A binder for this site on pig dynein axonemal light chain 4 must cover nonpolar side chains spread across a loop, a strand and a helix, while accommodating the charged residues among them, most of which are glutamates. The binder here is a nanobody.

Target sequence: MGETEGKKDEADYKRLQTFPLVRHSDMPEEMRVETMELCVTACEKFSNNNESAAKMIKETMDKKFGSSWHVVIGEGFGFEITHEVKNLLYLYFGGTLAVCVWKCS

Starting nanobody: QLQLVESGGGLVQAGGSLRLSCTASGSAYFMGWFRQGPGKEREFVASILVSSGRTYYADSVKGRFTISRDNAKNTLYLQMNSLKSEDTAVYYCAADQKGDFSGEFDHWGKGTRVTVSS

Folding the sequences together gives this model.
Amino acid sequence: MGETEGKKDEADYKRLQTFPLVRHSDMPEEMRVETMELCVTACEKFSNNNESAAKMIKETMDKKFGSSWHVVIGEGFGFEITHEVKNLLYLYFGGTLAVCVWKCS
Amino acid sequence: QLQLVESGGGLVQAGGSLRLSCTASGSAYFMGWFRQGPGKEREFVASILVSSGRTYYADSVKGRFTISRDNAKNTLYLQMNSLKSEDTAVYYCAADQKGDFSGEFDHWGKGTRVTVSS
């Protein structure tokens, strides 16, 4: 990676640390906004307990959009999932915390 | 096409205050202020998520600047207090009208100049 990539990484780091960023989503516009807001709210409420945050997100999504939703929250691991079309949101919260929310029956 | 027009820039003494305004011709999901100082890259200042009113600030302005929005006037504000010479910049209003939240804002104003004299 060149020096230009280092500058981009620094700018990306500042953005990631400042406000939540959606990395990927195929959700419809209104659903994407609602889901992003829920994720941010859950992570702020349960800042020291990713399992509780994930539970809040899953339960709310199940009620609002039908079951079954799945949530992964964490850092420093890889994952691969299959999801129903238009039912995926993947975001960063607080710079380093990955939150992935998807529906799969 | 969304239009963003900034106003309120000017010359102010260090320690002083200014309020910037940005009038939008339409709605957006995410709005914010960026600035570009002399010889510097454009940097994030503050943003607001229009649906919830949730706000975000760069560390350099936290506690001194306040972003807000008047929904009736479709106007975004930046209240800047305790201004420092480092705050000298052209301030840009920006909007994410697509709602993709990628951090890449898709509409920008032409900017308003703020000069803070010591």

All structures are modeled, so every effect on binding should be read as a prediction rather than a measurement. Numbering is sequential along each chain, not an antibody scheme, and all mutations are in the binder.

Initially, binder F30, F44 and Y56 gather around F19 in the target's loop. Binder F101 makes a backbone hydrogen bond with target V22 and lies against V22, V33 and M36. Binder Y29, L49, S51, R54, K98 and G99 meet the target's helix between E29 and E44.

## Variant 1: L49K

L49K is expected to hurt binding severely. The leucine rests against target M36, whereas the lysine variant yields no reliable model of the complex. Placing a charge against a nonpolar surface is a plausible cause. The starting design remains the current lead.

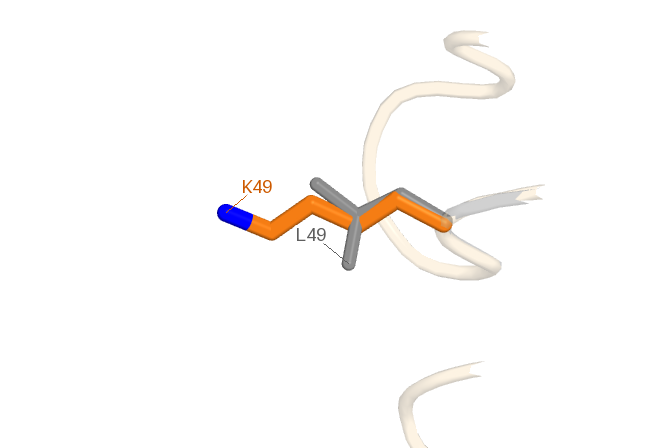
L49K, with the old binder overlaid on the new pose and no target residue near enough to draw; close-ups show old side chains in gray, new ones in orange and target residues in blue. Here and below, any dashes link polar atoms that lie close in one sampled model; the text goes by what most predictions agree on, which may be fewer bonds.

## Variant 2: L49F and S51R

Together, L49F and S51R are expected to help. Binder F49 keeps the contact with target M36 and also reaches P20, E37 and V40. Position 51 exchanges a hydrogen bond to target E37 for a salt bridge with E30, and binder Y56 gains a hydrogen bond to target E44. Broader nonpolar coverage and charge pairing may both contribute. The pair enters the current lead.

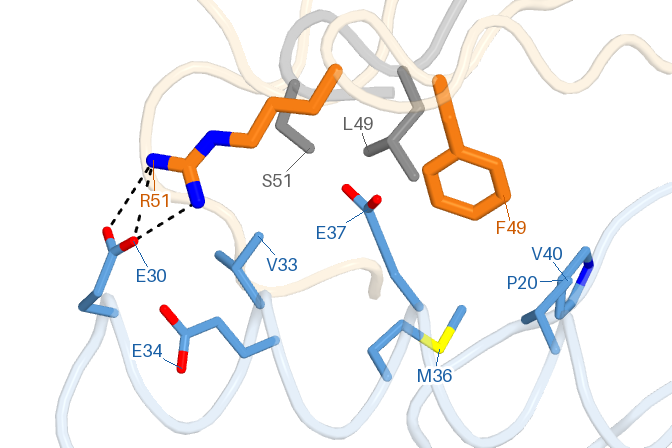
L49F and S51R with target P20, E30, M36, E37 and V40.

## Variant 3: A28S and E104D

Combining A28S with E104D leaves predicted binding about the same. Neither residue at position 28 makes lasting contact with the target. Binder D104 gains a salt bridge with target K14 but sits near the like charge of E10, while binder F49 loses target M36 and E37. Gains and losses may cancel, and neither mutation is kept.

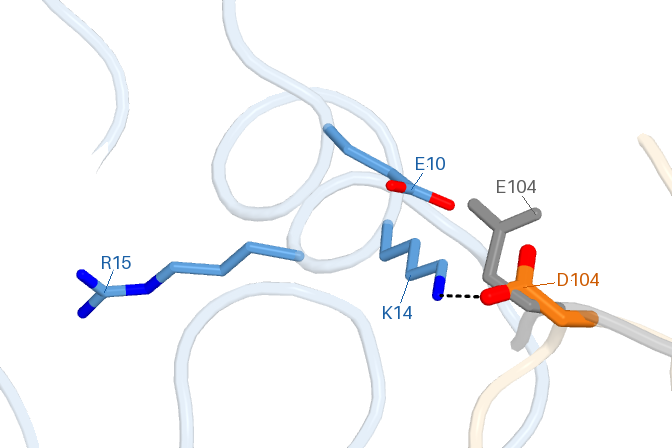
E104D with target E10, K14 and R15.

## Variant 4: F30V

F30V is expected to hurt. The phenylalanine touches target F19, which the shorter valine no longer steadily reaches. New polar contacts from binder S52 and R54 to target E37 apparently cannot make up for this and other losses, so F30 stays.

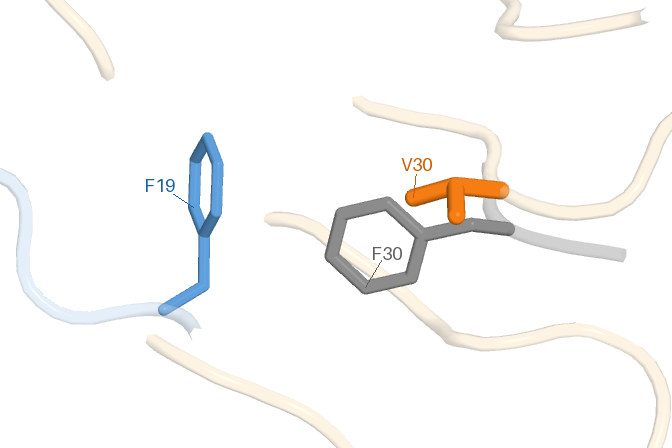
F30V with target F19.

## Variant 5: F101M

With F101M, binding is predicted to suffer. Methionine preserves the backbone hydrogen bond with target V22, but its side chain meets F19 and P20 in place of V33 and M36. The phenyl ring probably bridges the target's strand and helix better than a flexible chain does. The current lead keeps F101.

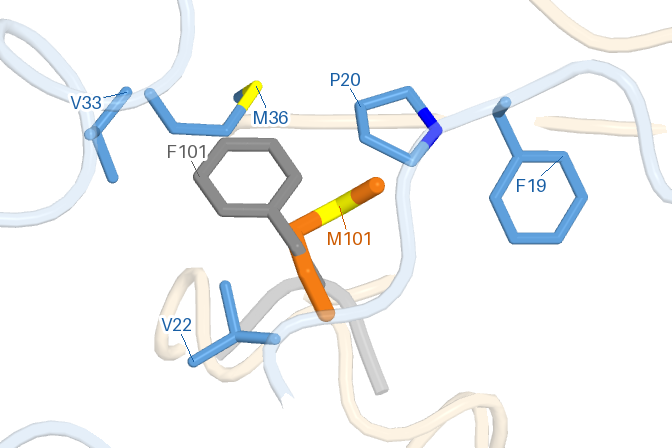
F101M with target F19, P20, V22, V33 and M36.

## Variant 6: S47Y and G103W

The pair S47Y and G103W is expected to hurt greatly. Both original residues only graze the target. Binder Y47 now meets target F19 and P20, and binder W103 reaches target D9, D12, Y13 and L21. However, the nanobody shifts, separating its F30 from target F19 and its F49 from target P20 and M36. The added bulk seems to displace existing contacts, though neither mutation can be blamed alone. Both are dropped.

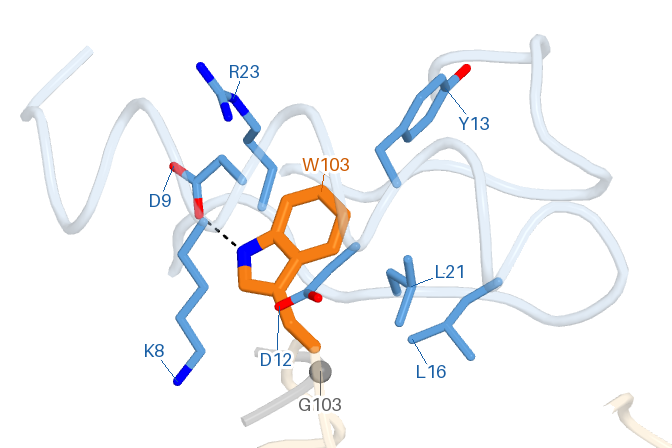
G103W with target residues including D9, D12, Y13 and L21.

## Variant 7: F101W

A large loss of binding is predicted for F101W. No dependable pose emerges, so its contacts cannot be assessed. Tryptophan may be too large for the space among target V22, V33 and M36. Taken with the methionine result, this suggests that shape matters here as well as hydrophobicity, and F101 remains.

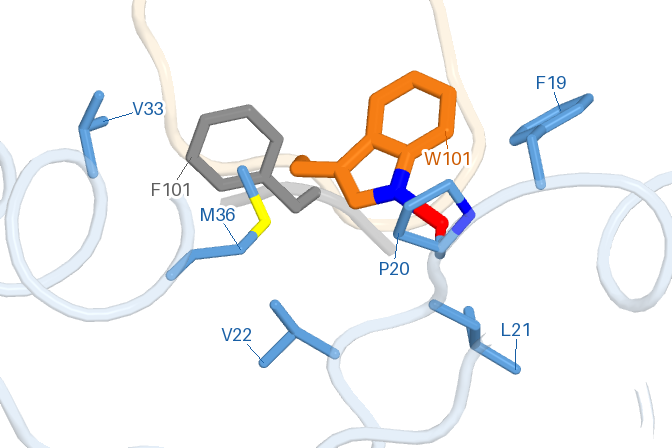
F101W with target residues including V22, V33 and M36.

## Variant 8: E104D

On its own, E104D is expected to make little difference. Where the glutamate has no lasting contact, aspartate again pairs with target K14 while approaching E10, so attraction and repulsion may offset each other. The matching outcome suggests that A28S matters little in variant 3. The current lead is unchanged.

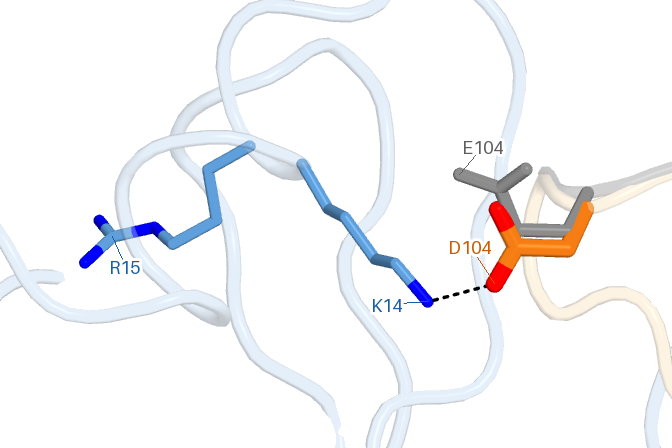
E104D with target K14 and R15.

## Variant 9: Q97S and S102N

Q97S and S102N are together expected to help slightly. Before and after, binder position 97 only brushes target E29, and position 102 only brushes target L21 and V22. The contacts do not explain the small gain, but both mutations carry forward.

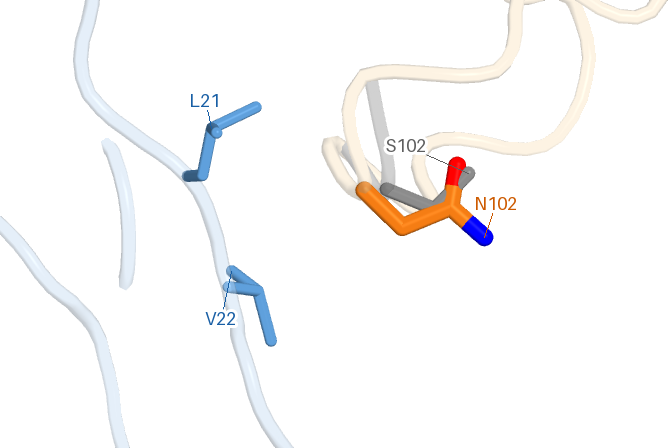
S102N with target L21 and V22.

## Variant 10: V50T

V50T is expected neither to help nor to hurt. Neither of these similarly sized side chains holds a contact with the target, which may explain the tolerance. New contacts elsewhere, with target M1 and G2, bring no evident benefit, and V50 is retained.

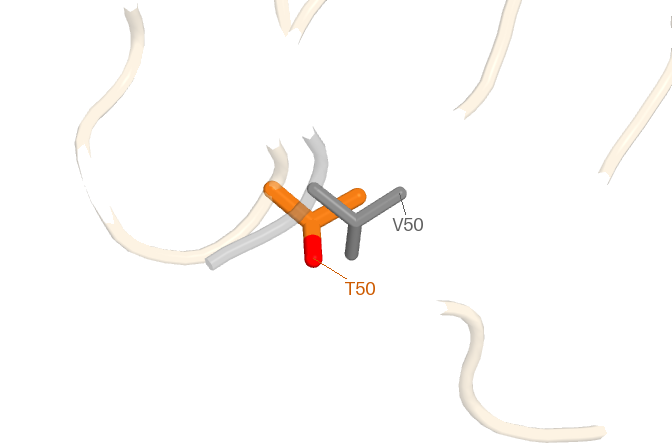
V50T, with no target residue close enough to draw.

## Variant 11: D100L

The mutation D100L is expected to help. It gives up a salt bridge with target R32, and the leucine only skims target V22 and R32. Elsewhere, binder R51 gains contact with target V33, and binder S52 forms a hydrogen bond to target E37. The benefit may be indirect, or the salt bridge may not repay the cost of stripping water from aspartate. L100 joins the current lead.

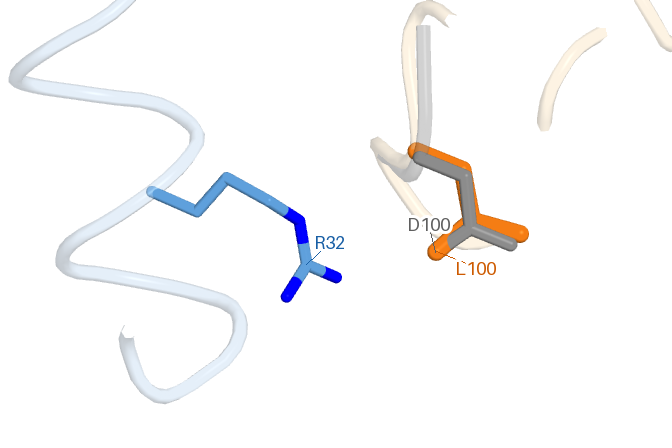
D100L with target R32.

## Variant 12: F49L and R51S

Restoring two starting residues through F49L and R51S is expected to hurt badly. Leucine still touches target M36 and E37 but misses P20 and V40. Serine hydrogen-bonds to target E37, losing the arginine's salt bridge with E30 and its contact with V33. This supports variant 2, again without separating the two positions. F49 and R51 stay.

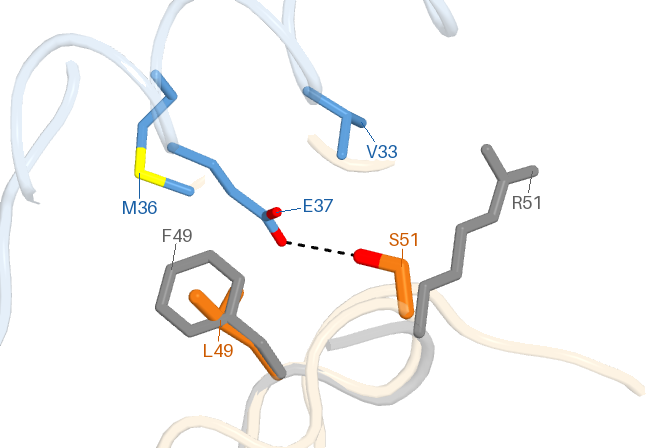
F49L and R51S with target V33, M36 and E37, the old binder overlaid on the new pose.

## Variant 13: S52T

Predicted binding improves with S52T. The serine's hydrogen bond to target E37 gives way to close packing against the same residue, and binder R51 moves its salt bridge from target E30 to E37. Threonine's extra methyl group may help both side chains settle around this glutamate. The variant becomes the current lead.

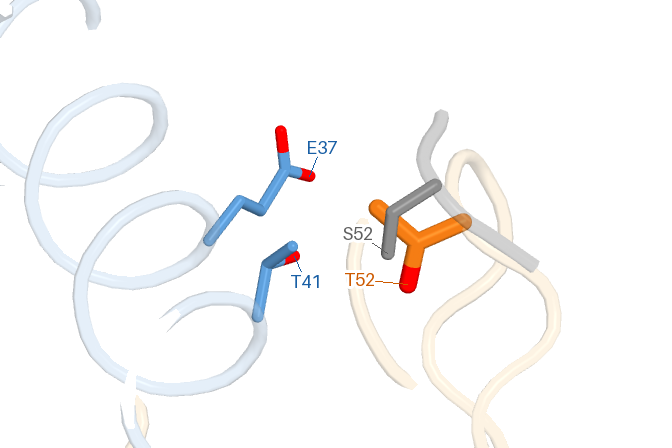
S52T with target E37 and T41.

## Variant 14: F30W

F30W is expected to hurt. Tryptophan still meets target F19, but binder F105 loses its contact with that residue, and binder F49 loses target V40. The larger ring may disturb its neighbors, whereas valine appears too short. F30 is kept.

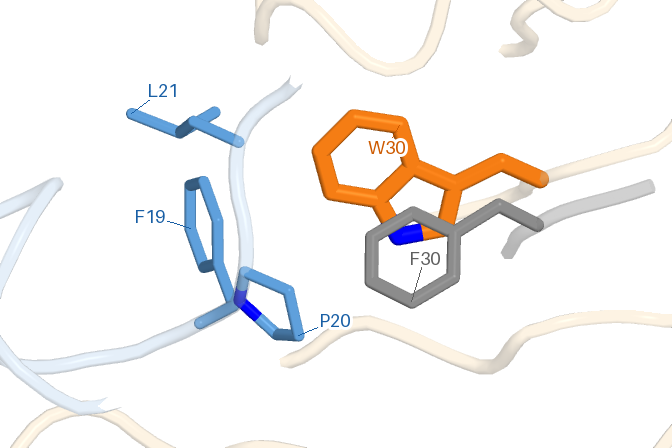
F30W with target F19, P20 and L21.

## Variant 15: R54L

The change R54L is expected to help. Arginine offers a hydrogen bond to target T41 and a salt bridge with E44, while leucine lies against target V40 and E44. Binder Y56 still hydrogen-bonds to that glutamate, so nonpolar coverage may be worth more here than the charge pair. L54 is kept.

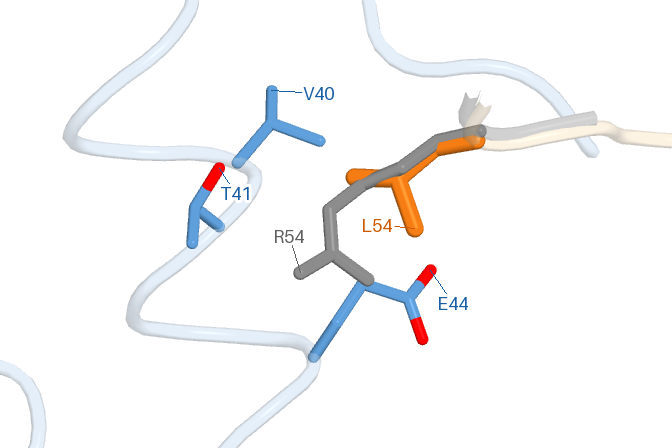
R54L with target V40, T41 and E44.

## The resulting design

Variant 15 is the best design overall and is predicted to bind far better than the starting nanobody. It carries L49F, S51R, S52T, R54L, Q97S, D100L and S102N.

Final sequence: QLQLVESGGGLVQAGGSLRLSCTASGSAYFMGWFRQGPGKEREFVASIFVRTGLTYYADSVKGRFTISRDNAKNTLYLQMNSLKSEDTAVYYCAADSKGLFNGEFDHWGKGTRVTVSS

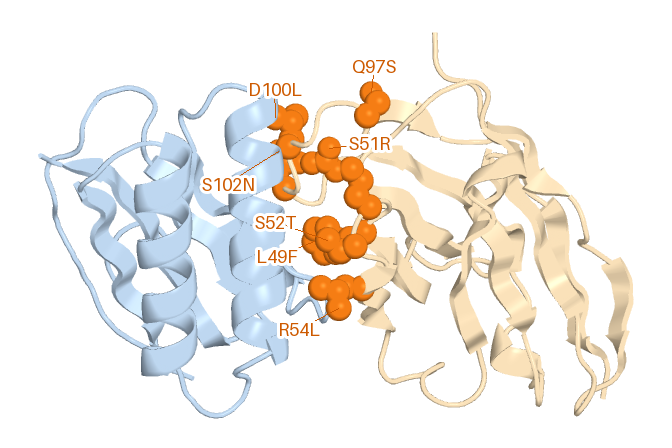
The final complex, with the target in pale blue, the binder in pale orange and side chains that differ from the start as orange spheres.

The predictions favor an aromatic core, with binder F30, F44 and Y56 around target F19, binder F49 across target P20, M36 and V40, and binder F101 among target V22, V33 and M36. Backbone hydrogen bonds support it, from binder F101 to target V22 and from binder K98 and G99 to target R32.

Along the helix, the models favor arginine at binder position 51 and threonine at 52 beside target E37, with binder Y29 and Y56 hydrogen-bonding to target E29 and E44, respectively. Leucine is preferred to the original charged residue at binder positions 54 and 100, so a salt bridge is not always worth keeping. The predictions argue against lysine at binder position 49, against paired bulky residues at 47 and 103, and against the smaller or larger replacements tried for phenylalanine at 30 and 101.